This site poses the problem of gripping β-strands on which greasy side chains sit among small polar residues, acids and glycines that offer little but backbone. A binder has to cover the nonpolar patches without leaving polar groups buried and unpaired. The target is a DUF1934 domain-containing protein from Bacillota, possibly a single domain of it, and the binder is a three-helix minibinder of 74 residues. Every structure and outcome here is computed by a model, and none is measured at the bench.

Target sequence: MAEHVQITVRSTSRFGGQEDQLIFRGTGTLEKLPEGWHLRYEAANEADGSAIVSDVKLETATHRAVVINEADSGGYGLLLDPKTPTATRIDGGDGGSLTLNVVTQEVAWQLSRQGHGFITLAYTLLIGTQPLSVLRVELTLTKEENRT

Starting binder: MTPEERKRAIEGLARAIKRMIAFIRENVHDGELNAFADRAEAYMRYKLENDGYSDSTLKALAVIYFALKVILGL

Computed backbone of the complex, before any changes:
Amino acid sequence: MAEHVQITVRSTSRFGGQEDQLIFRGTGTLEKLPEGWHLRYEAANEADGSAIVSDVKLETATHRAVVINEADSGGYGLLLDPKTPTATRIDGGDGGSLTLNVVTQEVAWQLSRQGHGFITLAYTLLIGTQPLSVLRVELTLTKEENRT
Amino acid sequence: MTPEERKRAIEGLARAIKRMIAFIRENVHDGELNAFADRAEAYMRYKLENDGYSDSTLKALAVIYFALKVILGL
Repeated sequence: MAEHVQITVRSTSRFGGQEDQLIFRGTGTLEKLPEGWHLRYEAANEADGSAIVSDVKLETATHRAVVINEADSGGYGLLLDPKTPTATRIDGGDGGSLTLNVVTQEVAWQLSRQGHGFITLAYTLLIGTQPLSVLRVELTLTKEENRT
Repeated sequence: MTPEERKRAIEGLARAIKRMIAFIRENVHDGELNAFADRAEAYMRYKLENDGYSDSTLKALAVIYFALKVILGL
């Protein structure tokens, strides 16, 4: 049974010498599965209102996360595996595409079936072996009140 | 969306794209990333020159902008 949740996503990133923080707020559903957890949410960037739909699957046995992020103008998927680098393809439309490597530093969570808790995802995006951006994404979940 | 709102959005996206490309070039010297940046900038220029402040231009720039934001971790 899925639980309806409120979500705050705080994403801290560093590229070169610049650090930025983004905050997204929204709602979604959290479900406990035999293999882990499934979170699906829609949230808007607090600063500019742009929206993202995200699907997050957490695997208890492997400590991996599968993240699929979609926005109006595109989407991408991440396999966050602490044990091995993975890859993602970034599509710029007719401007071309780029493959990035993903090195995962942390996948951690503490979640309840009642819809409270947090998820931490920390990873680095690389082109070849060169680091481009280092990200720490923290999701805070609380049960959504007054939902029927 | 009004034509004036669309024009402002396209101009904002174009400025942001140019800034992100410049930032990438200053901080990254990888040939594949620079080639991606070159193609993105060229395609943006092509759309502005050939399709002006159209819906097609807006959509193309939004896709480029999204890709660059992912690369920069934004």

Each step is made on the running best and compared with it. Mutations always refer to the binder.

## Step 1: the C-terminal tail

p.Gly73Glu is expected to hurt badly. Gly73, just past helix 3, hydrogen-bonds through its backbone to target Ser13, and with glutamate there the model cannot place the binder reliably. The tail may need glycine's small size or backbone freedom.

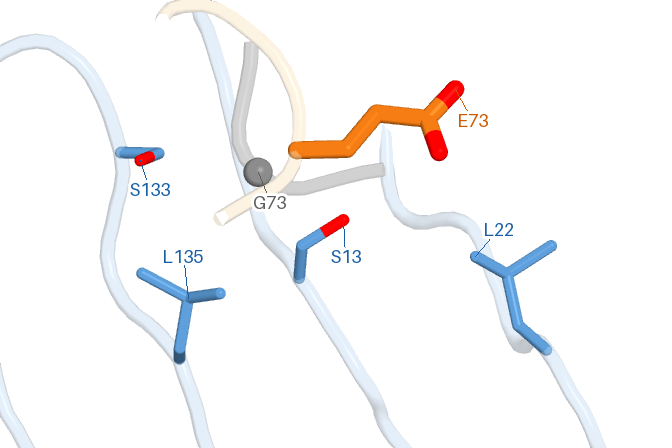
Close-up of p.Gly73Glu with target Ser13, Leu22, Ser133 and Leu135, with the old side chain in gray, the new in orange and the target in blue. Here and below, any dashes link polar atoms that lie close in one sampled model; the text goes by what most predictions agree on, which may be fewer bonds.

## Step 2: a loop and helices 2 and 3

p.His29Tyr/p.Phe36Glu/p.Ala67Lys/p.Leu72Phe is expected to hurt, and the binding mode becomes uncertain. Binder Phe36 covers target Gly92, Gly96, Ser97 and Leu98, and Leu72 meets target Phe15, while His29 and Ala67 only graze the surface. Replacing a covering ring with a charge is a plausible cost, though no mutation is isolated.

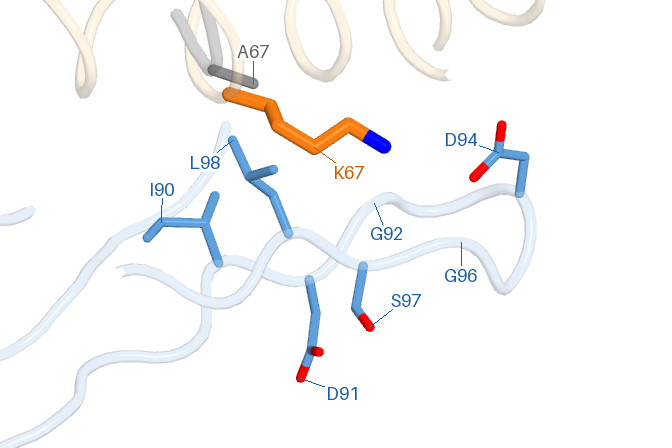
The p.Ala67Lys site with target Ile90, Asp91, Gly92 and Leu98.

## Step 3: into helix 2

A large setback is predicted for p.Val28Ala/p.Leu33Asp/p.Arg39Lys, which yields no dependable complex. Binder Val28 touches target Phe15 and Leu132, and Leu33 also leans on Leu132; Arg39 is peripheral. Shrinking one nonpolar side chain and charging another probably spoils this greasy patch.

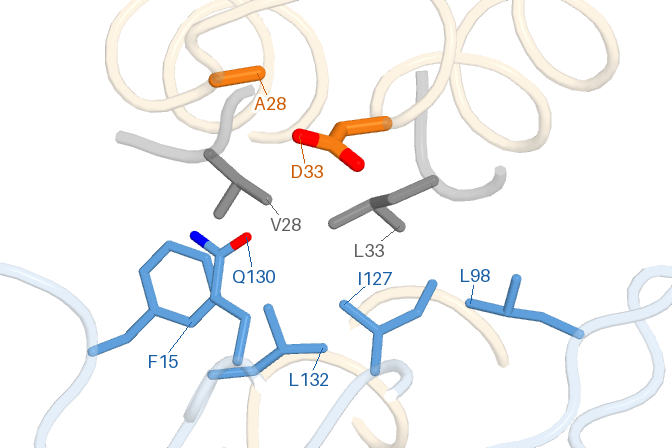
p.Leu33Asp and p.Val28Ala, laid onto the earlier pose, with target Phe15 and Leu132.

## Step 4: helices 1 and 3 and the tail

p.Phe23Tyr/p.Ala62Tyr/p.Gly73Asn is expected to hurt severely, leaving the pose unresolved. Binder Phe23 lies against target Phe15 and Gln18, and the backbones of Ala62 and Gly73 bond to target Ser73 and Ser13, respectively. Losing the glycine may be enough, as in step 1, but either tyrosine could contribute.

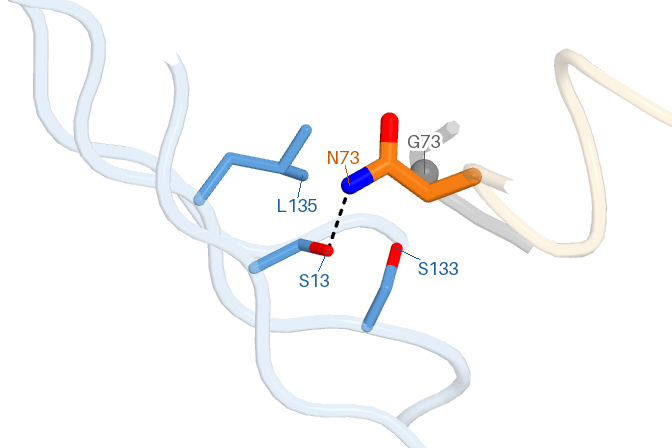
The p.Gly73Asn site with target Ser13, Ser133 and Leu135.

## Step 5: the ring on helix 3

p.Phe66Trp is expected to hurt. Phe66 spreads over target Ala71, Ser73, Gly74, Gly75 and Tyr76, where the glycines let a flat ring approach the backbone. Tryptophan keeps this footprint except for Ala71, and the backbone hydrogen bond from binder Ile71 to target Ser133 disappears. The larger ring may shift the helix.

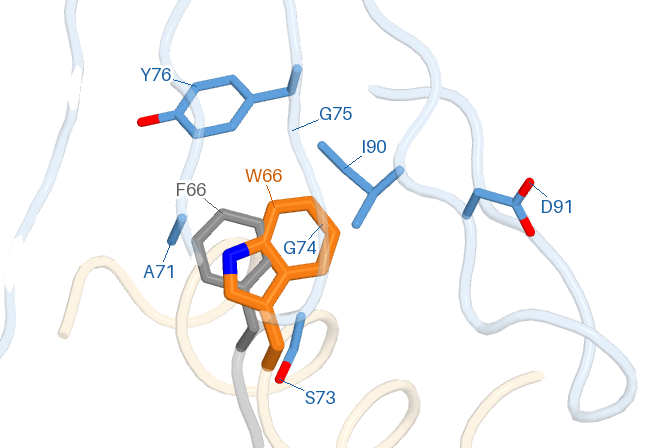
p.Phe66Trp with target Ala71, Ser73, Gly74, Gly75 and Tyr76.

## Step 6: a loop and helix 3

With p.Asp30His/p.Phe66Pro/p.Ile71Lys, the expected harm is large and no trustworthy pose remains. Binder Asp30 rests on target Ile127, Ile71 on target Leu98, and Phe66 on the glycine-rich patch. Proline removes the ring and tends to break helices, while lysine brings charge to a nonpolar contact; either could be responsible.

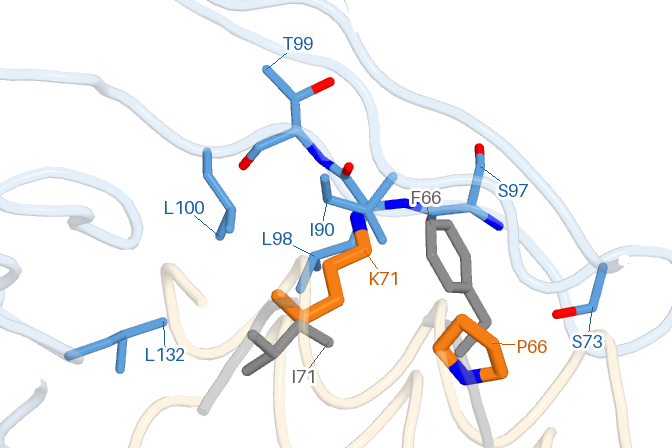
p.Phe66Pro and p.Ile71Lys, laid onto the earlier pose, with target Ser73, Ile90 and Leu98.

## Step 7: all three helices

p.Ile24Val/p.Glu32Leu/p.Phe36Asp/p.Leu72Ala is expected to hurt greatly, and the model finds no convincing placement. Binder Glu32 and Phe36 share target Leu98, while Leu72 and, marginally, Ile24 meet target Phe15. The set likely strips nonpolar cover from both areas.

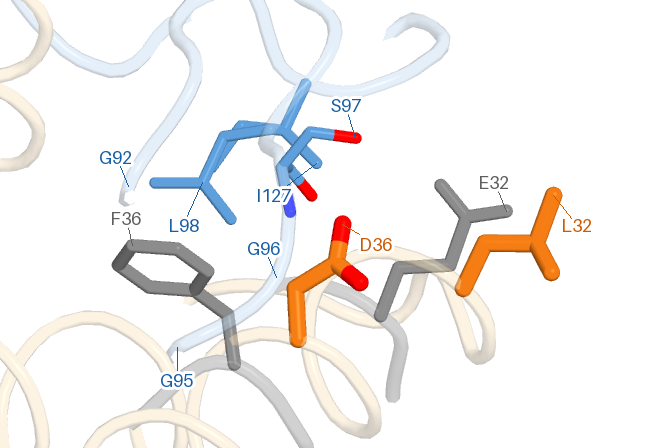
p.Phe36Asp and p.Glu32Leu with target Gly92, Ser97, Leu98 and Ile127.

## Step 8: the loop after helix 1

The prediction is that p.Val28Ile hurts. Isoleucine touches target Phe15 and Leu132 just as valine does. Further away, binder Ile71 gains contact with target Ile90 but loses its hydrogen bond to Ser133, suggesting that even an extra methyl group can reseat the binder.

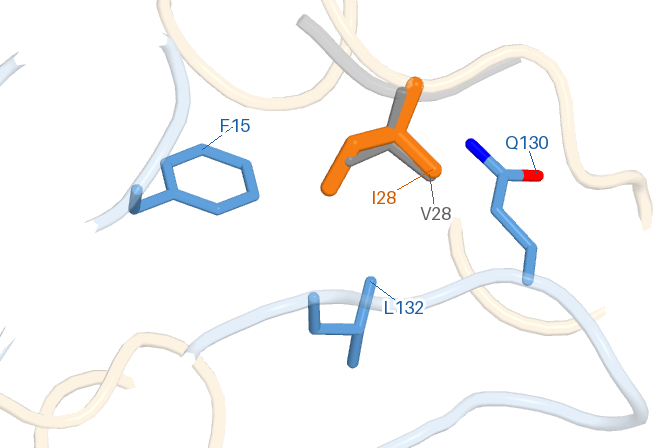
p.Val28Ile with target Phe15, Gln130 and Leu132.

## Step 9: the nonpolar face

p.Val28Leu/p.Phe36Thr/p.Val70Phe/p.Leu72Tyr is expected to do major harm, with the docking left in doubt. Binder Val70 fits against target Tyr76 and Ile90, and Val28 and Leu72 both touch target Phe15. Enlarging these may crowd the interface while threonine uncovers target Leu98, but the effects cannot be separated.

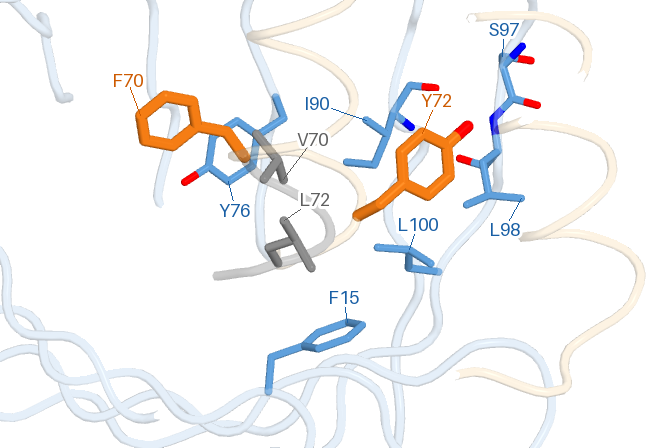
p.Val70Phe and p.Leu72Tyr, laid onto the earlier pose, with target Phe15, Tyr76 and Ile90.

## Step 10: the end of helix 3

p.Leu72Ile is expected to make little difference. The isomer keeps the contact with target Phe15, and binder Tyr43 picks up target Gly95. Moving the branch point apparently offers Phe15 an equivalent surface. Leucine stays.

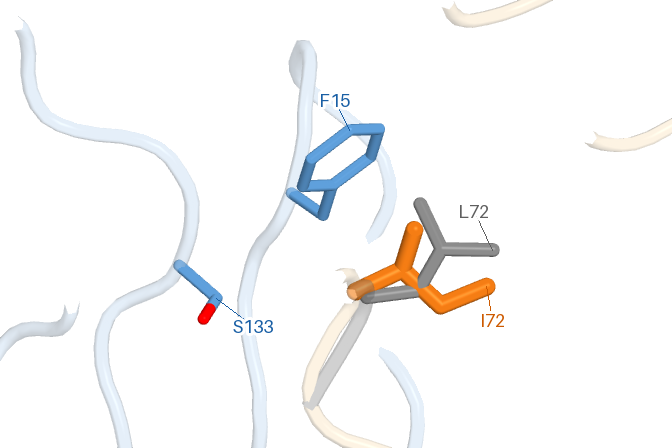
p.Leu72Ile with target Phe15 and Ser133.

## Step 11: the ring on helix 2

p.Phe36Tyr should neither help nor hurt. Tyrosine holds target Gly92 and Leu98 and hydrogen-bonds to the Gly92 backbone, but gives up Gly96 and Ser97. Binder Arg39 gains a salt bridge to target Asp94, while Tyr43 loses its hydrogen bond there and nonpolar contacts reshuffle. Gains and losses seem to cancel, and phenylalanine stays.

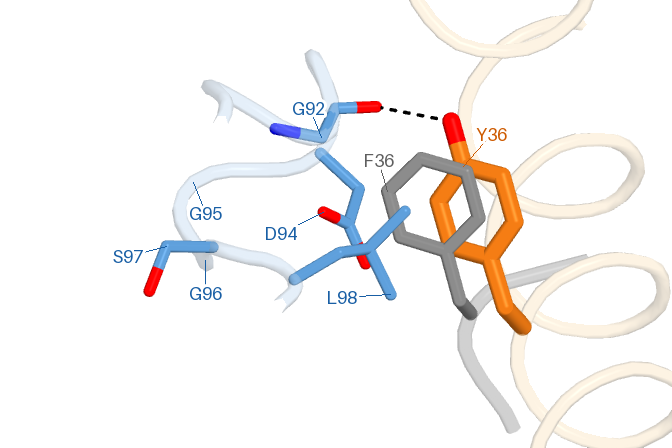
p.Phe36Tyr with target Gly92, Gly96, Ser97 and Leu98.

## Step 12: further along helix 2

No real change is expected from p.Tyr43Arg. Tyrosine's hydrogen bond to target Asp94 becomes a salt bridge, and binder Arg39 settles against target Gly95. A charge pair on a loop may gain little over solvation by water. The starting design remains the running best.

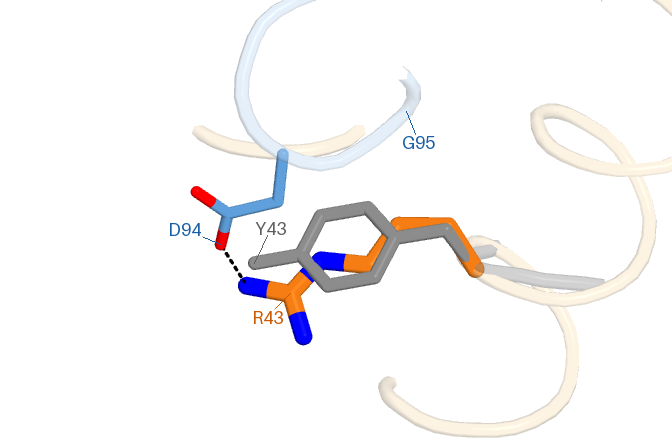
p.Tyr43Arg with target Asp94 and Gly95.

## Step 13: helices 2 and 3

p.Leu33Glu/p.Phe36Met/p.Phe66Tyr is expected to hurt heavily, and no reliable arrangement emerges. A charge replaces the leucine on target Leu132, a flexible chain replaces the ring over target Gly92, and a hydroxyl joins the ring on target Gly74 and Gly75. Any of these could be the cause.

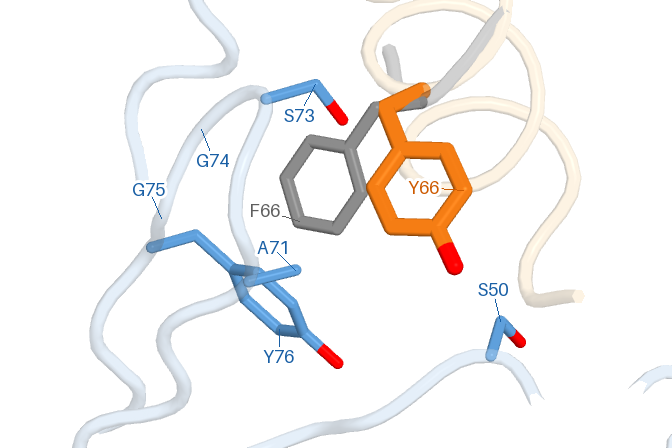
p.Phe66Tyr, laid onto the earlier pose, with target Ala71, Gly74, Gly75 and Tyr76.

## Step 14: position 72 again

p.Leu72Met is expected to help greatly and becomes the running best. Methionine keeps leucine's contact with target Phe15, and binder Ile24 now engages that ring too. An unbranched, flexible chain with a polarizable sulfur may fit the ring better than leucine or isoleucine, although the contacts alone hardly explain so large a gain.

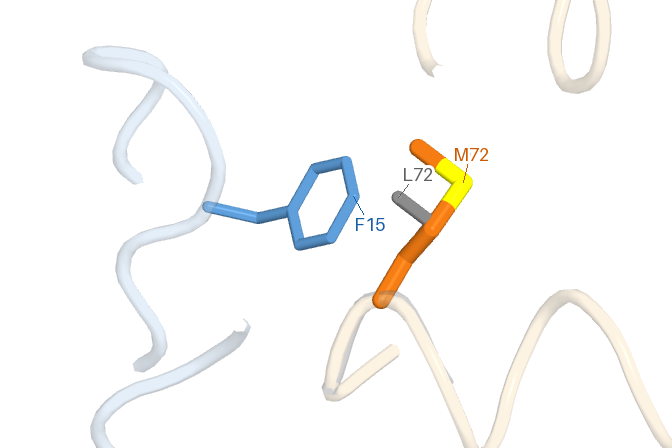
p.Leu72Met with target Phe15.

## Step 15: across the interface

p.Val28Ala/p.Phe36Leu/p.Phe66Ser/p.Ile71Asn is expected to hurt sharply, leaving no credible pose. Both binder rings over the target's glycines are lost, along with some of the nonpolar cover on target Phe15 and Leu98. Smaller or polar replacements probably leave too little matching surface.

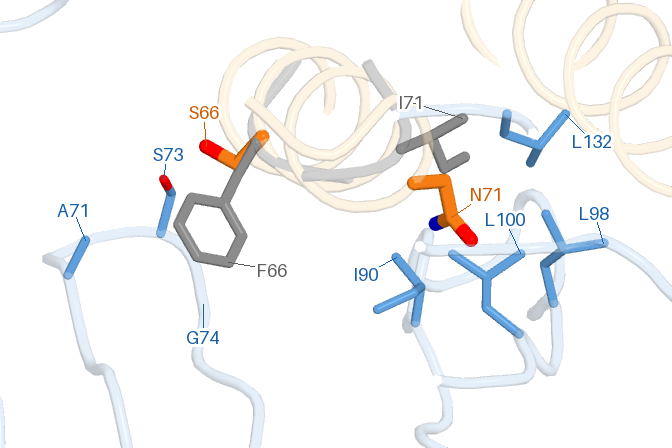
p.Ile71Asn and p.Phe66Ser, laid onto the earlier pose, with target Ala71, Gly74, Ile90 and Leu98.

## Step 16: helices 2 and 3 again

p.Tyr43Glu/p.Val63Arg/p.Val70Ile is expected to help, and all three join Met72 in the running best. Where Val63 meets only target Gly92, arginine adds a salt bridge to Asp91 and a hydrogen bond to the Ser73 backbone. Binder Ile70 retains target Tyr76 and Ile90. Binder Glu43 trades a hydrogen bond for a like charge near target Asp94, and also touches Gly95. The arginine may outweigh that repulsion, but it is not tested alone.

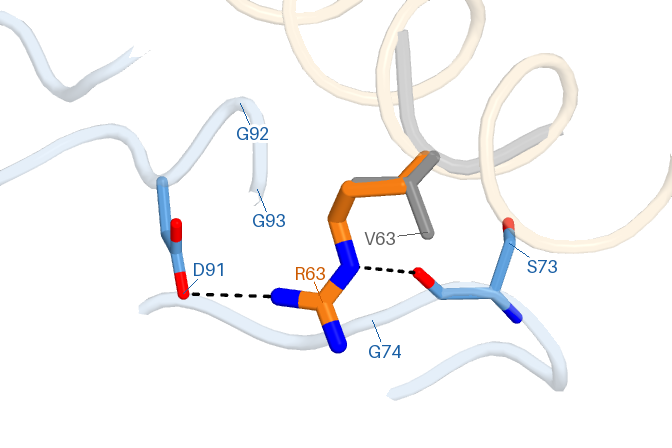
p.Val63Arg with target Ser73, Asp91 and Gly92.

## Step 17: a loop and helices 1 and 3

The model expects p.Arg19Glu/p.Asp30Asn/p.Asp55Glu/p.Tyr65Lys to help, and the set is carried forward. Binder Asn30 keeps aspartate's contact with target Ile127 and adds a hydrogen bond to Gln130, while Val28 loses target Leu132 and Phe36 loses target Gly96. The other mutated positions make no lasting target contact before or after. The neutral amide may suit this edge, though effects on the binder's fold or charge could also matter.

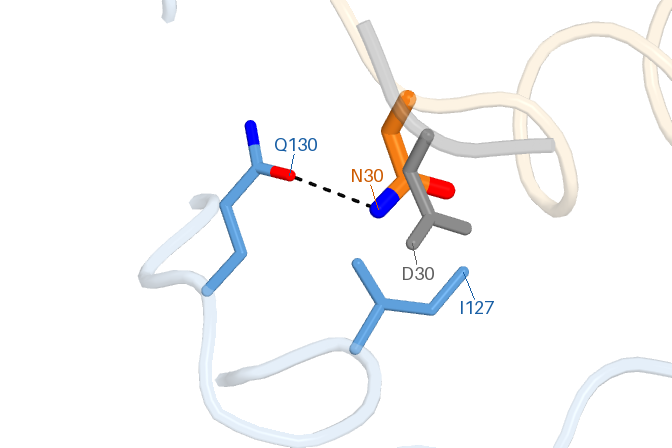
p.Asp30Asn with target Ile127 and Gln130.

## The final design

The best design overall combines steps 14, 16 and 17. It is predicted to be far better than the start, with a confidently modelled interface.

Final binder: MTPEERKRAIEGLARAIKEMIAFIRENVHNGELNAFADRAEAEMRYKLENDGYSESTLKALARIKFALKIIMGL

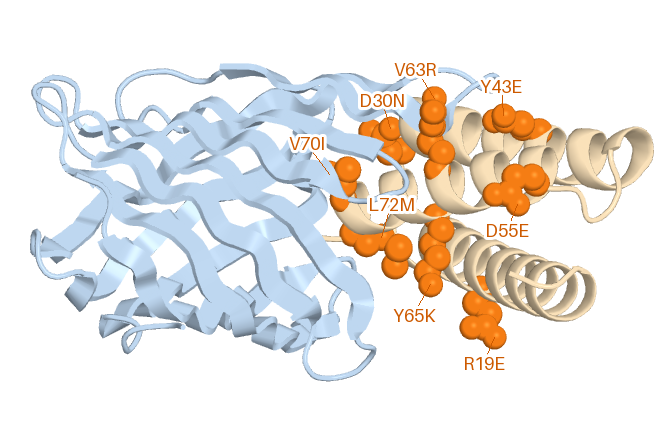
The final complex, with the target in pale blue, the binder in pale orange and side chains that differ from the start as orange spheres.

## What this target wants

The predictions favor a close nonpolar fit around target Phe15, supplied by binder Phe23, Ile24, Val28 and Met72. Methionine at 72 is the only improvement traced to a single mutation. They also favor flat rings over the target's glycines, with phenylalanine at 66 and phenylalanine or tyrosine at 36. Aliphatic residues at 33, 70 and 71 cover target Leu132, Ile90 and Leu98, and the backbones of binder Ile71 and Gly73 bond to target Ser133 and Ser13.

Among polar contacts, the favored designs have Arg63 facing target Asp91 and Asn30 facing target Gln130, each introduced alongside other mutations. Position 43 appears tolerant of either charge.

The predictions argue against replacing Gly73 or adding bulk at 28 or 66. Charges at 33, 36 and 71 also look best avoided, though that evidence comes only from combined mutations.